# Substitutions in a minibinder against FliT

The target is flagellar protein FliT from Sulfuricella.

Target sequence: MSSAELIEQYDAIWRLTQKMLEAANQAEWDRLIELVQVRAALTDTLMKQENEDLWAREEQFRKGELIHKTLSADKEIKMLTEAWKGELQEILGSIGAEKKLLKAYETP

Starting binder: SIKELIKRLRAIAALEEDPNVVFYLISSLREVAEDDGDDEGAEELEEIEKEYKEQRKNGKTDRRRLRRLLRIFR

Computed backbone of the complex, before any changes:
Amino acid sequence: MSSAELIEQYDAIWRLTQKMLEAANQAEWDRLIELVQVRAALTDTLMKQENEDLWAREEQFRKGELIHKTLSADKEIKMLTEAWKGELQEILGSIGAEKKLLKAYETP
Amino acid sequence: SIKELIKRLRAIAALEEDPNVVFYLISSLREVAEDDGDDEGAEELEEIEKEYKEQRKNGKTDRRRLRRLLRIFR
Repeated sequence: MSSAELIEQYDAIWRLTQKMLEAANQAEWDRLIELVQVRAALTDTLMKQENEDLWAREEQFRKGELIHKTLSADKEIKMLTEAWKGELQEILGSIGAEKKLLKAYETP
Repeated sequence: SIKELIKRLRAIAALEEDPNVVFYLISSLREVAEDDGDDEGAEELEEIEKEYKEQRKNGKTDRRRLRRLLRIFR
């Protein structure tokens, strides 16, 4: 695979990451999960193709830009994921606390 | 509802790097489904756990793969 084709793969990963962030912000869980699978497949393919540092200076710069943008968007997705985790843990904790309270009223 | 919480769990499982967090959430939500008599929810959570274990055996999570790729070529 040529360096130009590799750049297209990095660009595709960045665009997928942006779509993942959009889905995450809108709580579109099924779409997010589908996009995760697509990104994982592209990442695996790219990892198999990226062996050597054969890049021209301009291509190395473009690759760096795409990597930076992808990491920035992925960081935002991670922050949302941490929030969802916390919310789910709170919901599960509240259910447990409510059940303890109901048991207390059942055993006077 | 349990179905809404399961949707969130599936998204978390797709992105979370720590498998212990995912297993804890699956177990906790399955307990709630069982206590509520939601047999369909409990069965779905069993399937989610099985699928997640298989994904762990066959590969790494998406975010872990992404970071490995980007660390190599930064």

None of these binders has been made or tested; all structures and binding effects are computed predictions.

## Step 1: L70F

True or false: L70F changes predicted binding very little.

Result: False; predicted binding improves. In binder helix 4, L70 rests against target I67 and L71. Phenylalanine keeps both and adds target Y10 and T70, so its larger ring probably fills this hydrophobic patch better. This becomes the working design.

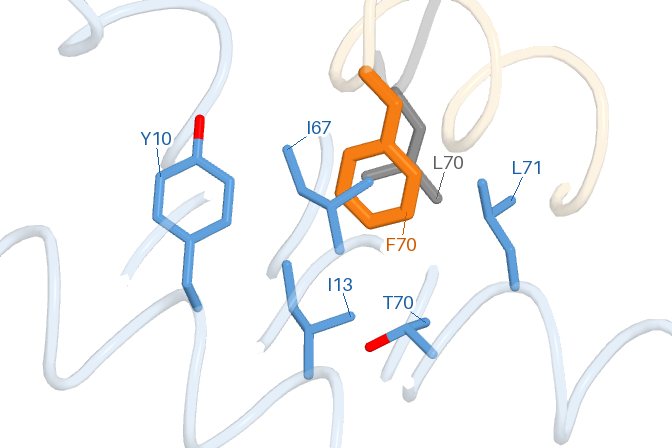
L70F with the old side chain gray, the new one orange, and target Y10, I67, T70 and L71 blue. Only one of the repeated predictions is pictured each time, with dashes for its possible hydrogen bonds; a bond that most other predictions lack is treated as absent in the text.

## Step 2: A11D and R63E

Should A11D and R63E go into affinity maturation?

Result: No; they are predicted to undermine binding. In helix 1, A11 touches target W29 and I33, whereas aspartate sits against I33 and W84, near the like-charged D30. In helix 4, R63E forfeits a salt bridge to target D74. Either new negative charge could be responsible.

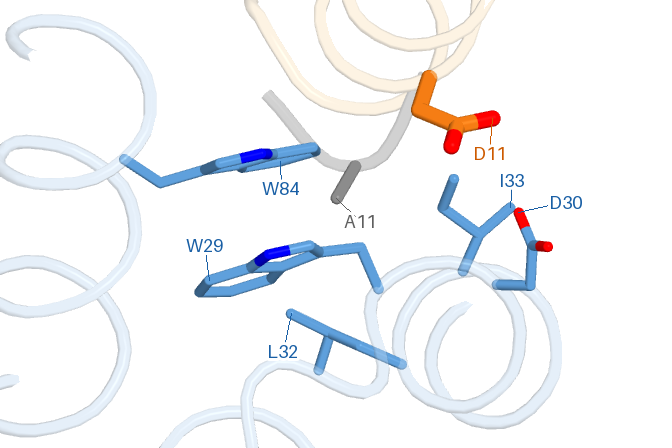
A11D beside target W29, D30, I33 and W84.

## Step 3: L66K and L69I

Is the L66K/L69I variant worth pursuing?

Result: No, it is predicted to bind worse. Binder L66 lies against target T70 and D74, but lysine finds no stable partner. Binder position 69 trades target T43, L46 and M47 for Y10 alone. Binder D62 also loses its contacts, suggesting that helix 4 sits less snugly.

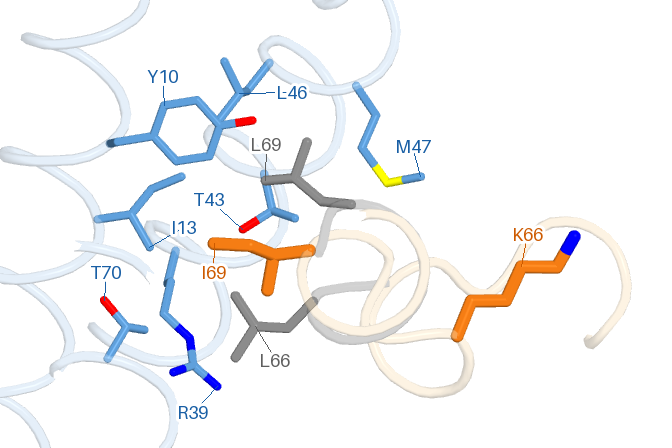
L66K and L69I near target Y10, T43, L46, M47 and T70.

## Step 4: L29M and R68E

Do L29M and R68E tighten or loosen the modelled complex?

Result: They tighten it. Methionine in helix 2 keeps leucine's contact with target L92. Glutamate only grazes target M47, which arginine leaned on, and binder I72 now meets M47. These contacts do not clearly explain the gain, but both substitutions join the working design.

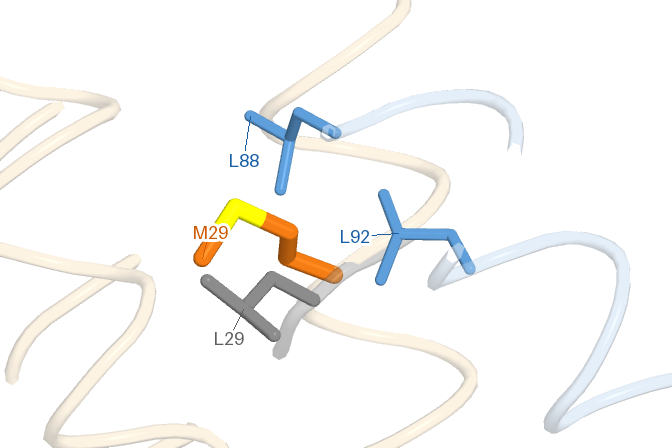
L29M beside target L88 and L92.

## Step 5: A11T

True or false: A11T changes predicted binding very little.

Result: False; predicted binding deteriorates. Threonine keeps alanine's contacts with target W29 and I33 and adds L32 and W84, while binder I12 loses W84. Like aspartate earlier, it may be too bulky or polar for this greasy spot, so alanine stays.

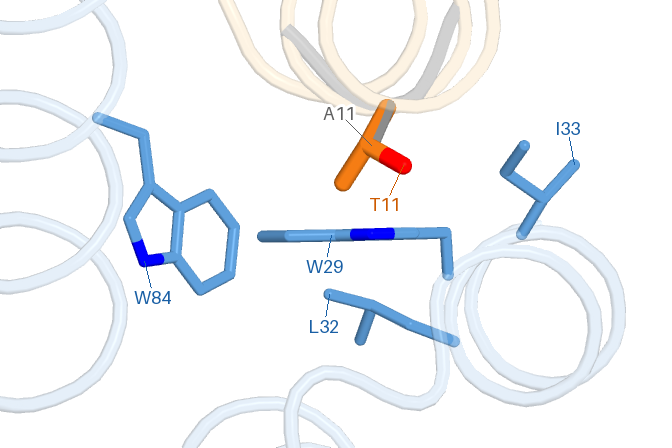
A11T among target W29, L32, I33 and W84.

## Step 6: R8Q and L69F

Should R8Q and L69F be taken forward?

Result: Optional; predicted binding is about the same, and neither is kept. In helix 1, glutamine preserves arginine's packing against target W29 and W84 but loses the salt bridge to E87. Phenylalanine retains target L46 and M47 and exchanges T43 for E50. Both may be tolerated, or their effects may cancel.

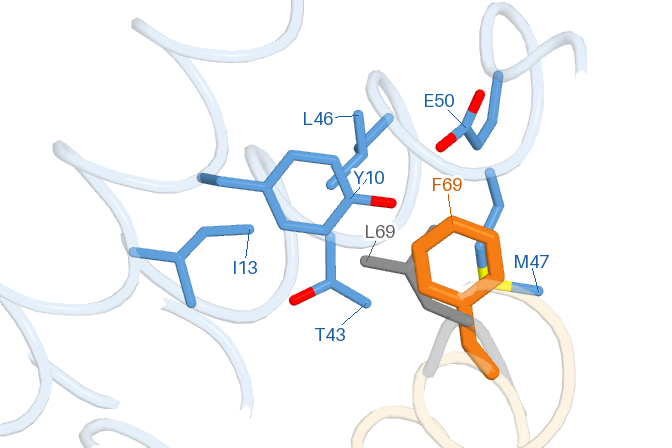
L69F near target T43, L46, M47 and E50.

## Step 7: L66H and R74Q

Is the L66H/R74Q variant worth pursuing?

Result: No, it is expected to bind worse. Histidine keeps leucine's contact with target T70 and hydrogen-bonds to target D74, but binder R63 loses its salt bridge to that aspartate, possibly a poor trade. The binder's last residue only brushes the target, whether arginine or glutamine.

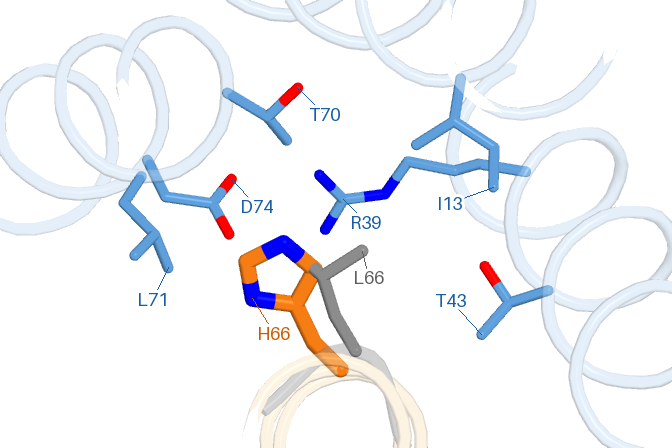
L66H near target R39, T43, T70 and D74.

## Step 8: R63V

Does R63V tighten or loosen the modelled complex?

Result: It loosens it. Binder R63 forms a salt bridge with target D74 and lies against K78. Short, uncharged valine scarcely reaches D74, so the lost pairing probably matters in this version of the binder. Arginine stays.

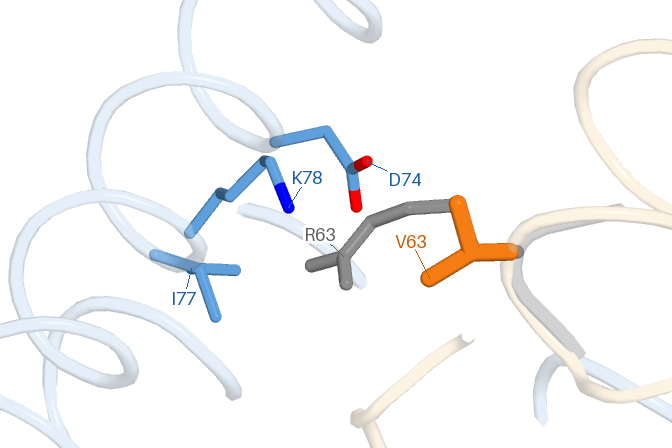
R63V near target D74, I77 and K78.

## Step 9: R8Q and L15F

True or false: R8Q with L15F changes predicted binding very little.

Result: True. Glutamine again gives up target E87, this time hydrogen-bonding to the backbone of W84. In helix 1, phenylalanine extends leucine's contacts with target L32 and V36 to M20, I77 and T81. The broader packing brings no net predicted gain, and neither substitution is kept.

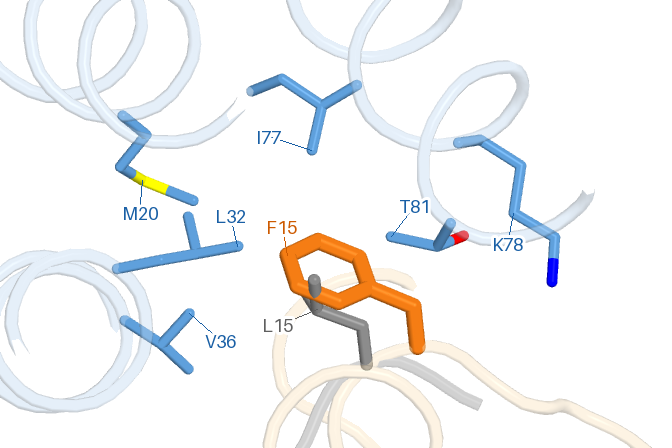
L15F among target M20, L32, V36, I77 and T81.

## Step 10: D62P and R74Q

Should D62P and R74Q go into affinity maturation?

Result: Yes; they are predicted to boost binding, and both enter the working design. Proline keeps aspartate's packing against target V36 and A40, despite losing a salt bridge to R39 and a hydrogen bond to A40's backbone. Binder L66 shifts from target T70 to R39 and T43. Proline may steady the start of helix 4, though a contribution from the peripheral R74Q cannot be excluded.

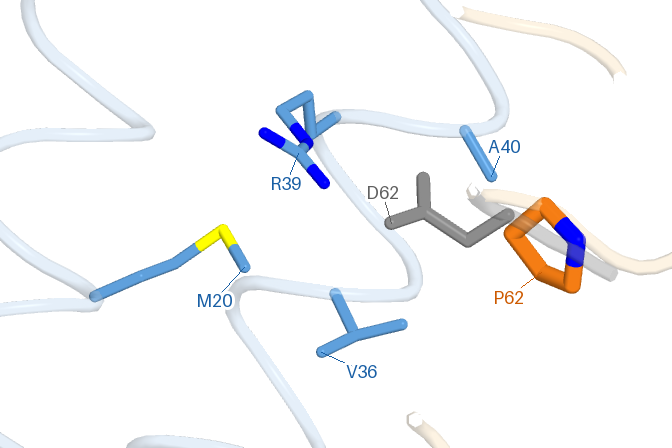
D62P beside target V36, R39 and A40.

## Step 11: R8Q and L66H

Is the R8Q/L66H variant worth pursuing?

Result: No, it is predicted to bind far worse. Glutamine holds target W84 but loses W29 and E87. Histidine abandons target R39 and T43 and merely skims K78. Since earlier R8Q pairs were neutral, L66H is the likelier cause, although the two may compound each other.

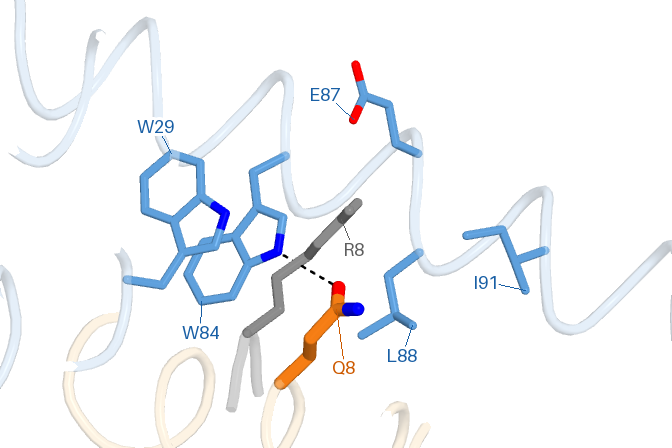
R8Q near target W29, W84 and E87.

## Step 12: R63V

In the current working design, does R63V tighten or loosen the modelled complex?

Result: Neither; it is about unchanged. Binder R63 still pairs with target D74 but now also sits near the positive R39. Valine hardly touches either. Removing attraction and repulsion together may explain the difference from step 8. Arginine remains.

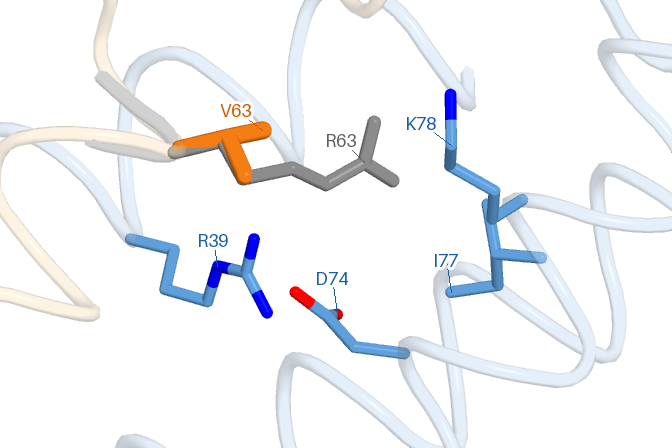
R63V near target R39 and D74.

## Step 13: L15F and L66H

True or false: L15F with L66H changes predicted binding very little.

Result: False; predicted binding deteriorates. Phenylalanine again adds target M20 and T81, while histidine leaves R39 and T43 for D74. Binder P62 also loses target A40. L15F appeared in a neutral pair earlier, so suspicion again falls on replacing L66.

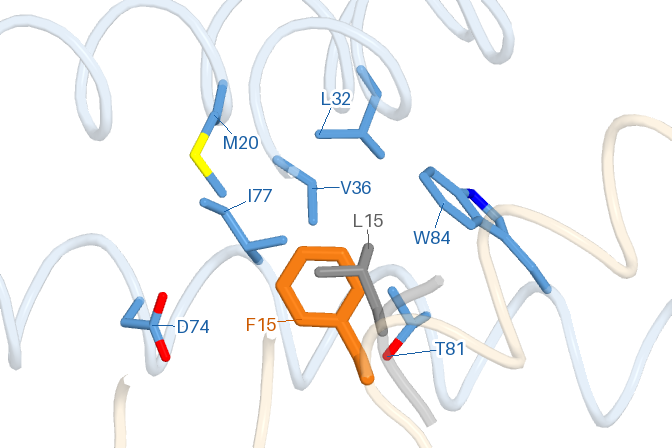
L15F among target M20, L32, V36, I77 and T81.

## Step 14: L66H and F73N

Should L66H and F73N be taken forward?

Result: No; they are predicted to undermine binding severely. Histidine hydrogen-bonds to target R39 and D74 but loses T43. Near the end of helix 4, F73 lies against target E50 and E52, with a backbone hydrogen bond to K63; the smaller, polar asparagine makes no lasting contact. Lost packing at both positions plausibly outweighs the new bonds.

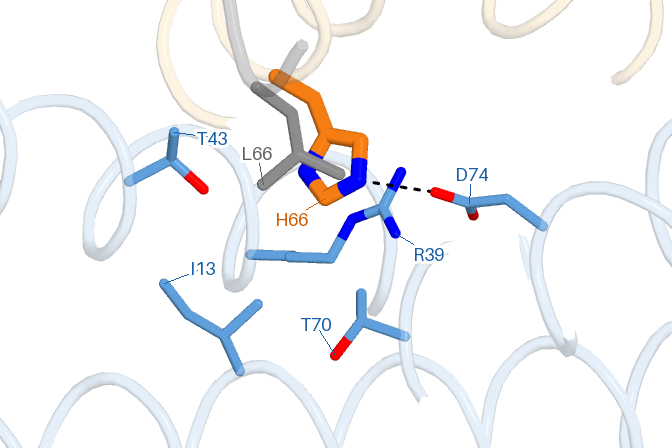
L66H near target R39, T43 and D74.

## Step 15: A11G and E16R

Is the A11G/E16R variant worth pursuing?

Result: No, it is predicted to bind far worse. Its placement on the target is too uncertain to read contacts from. Glycine removes the methyl group that met target W29 and I33 and may weaken helix 1. Arginine reverses the charge of binder loop residue E16, which paired with target K85, albeit near E82. Either could be at fault.

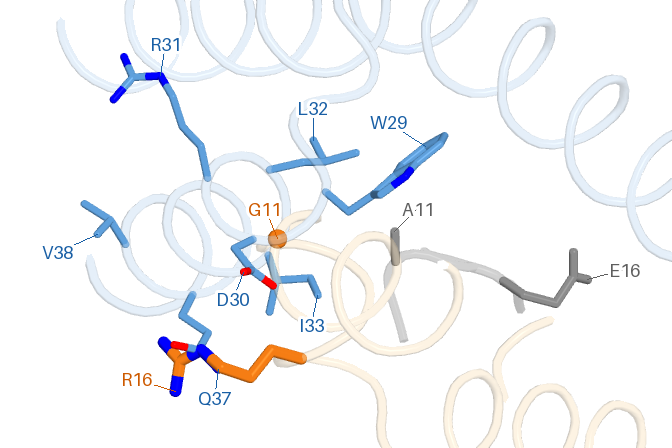
A11G and E16R, laid onto the earlier design's pose, with target W29, D30, L32 and I33.

## Step 16: P62G and I72L

Do P62G and I72L tighten or loosen the modelled complex?

Result: They loosen it greatly, and neither is kept. Glycine gives up proline's packing against target V36 and A40, and leucine loses isoleucine's contact with target M47. Binder L66 slips back toward target T70 and D74. Glycine's flexibility may unsettle helix 4, but the two effects cannot be separated.

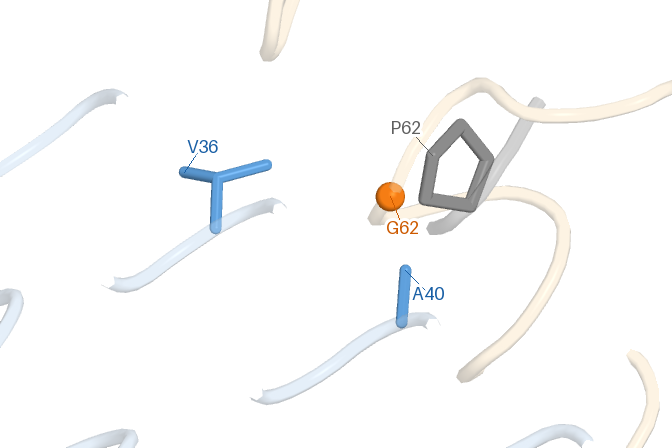
P62G beside target V36 and A40.

## The final design

The best design comes from step 10. It carries L29M, D62P, R68E, L70F and R74Q, and is predicted to bind far better than the starting binder, with a confidently modelled interface.

Final binder: SIKELIKRLRAIAALEEDPNVVFYLISSMREVAEDDGDDEGAEELEEIEKEYKEQRKNGKTPRRRLRELFRIFQ

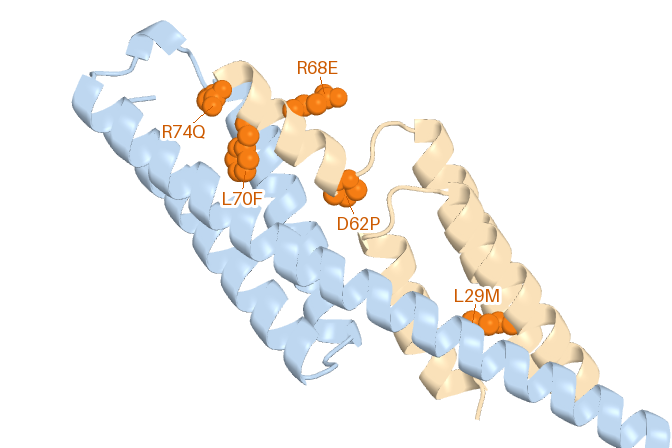
The final complex, with the target pale blue, the binder pale orange and side chains that differ from the start as orange spheres.

## What FliT wants from a binder

The predictions favor hydrophobic packing along binder helix 4. The clearest case is aromatic F70 against target Y10, I67, T70 and L71. Evidence from paired substitutions also supports P62 against target V36 and A40, L66 against R39 and T43, L69 and I72 around M47, and F73 at the far end.

In helix 1, they favor small, nonpolar A11 against target W29 and I33, with leucine sufficient at position 15. Binder L5, L25, M29 and V32 cover the hydrophobic stretch from target L88 to I95. Binder E16 pairs with target K85, while the salt bridges from binder R8 and R63 look dispensable in some settings.

The predictions argue against larger polar residues at binder position 11 and, less directly, against lysine or histidine at 66, asparagine at 73 and glycine at 11 or 62. Extra contacts or hydrogen bonds alone do not ensure better predicted binding.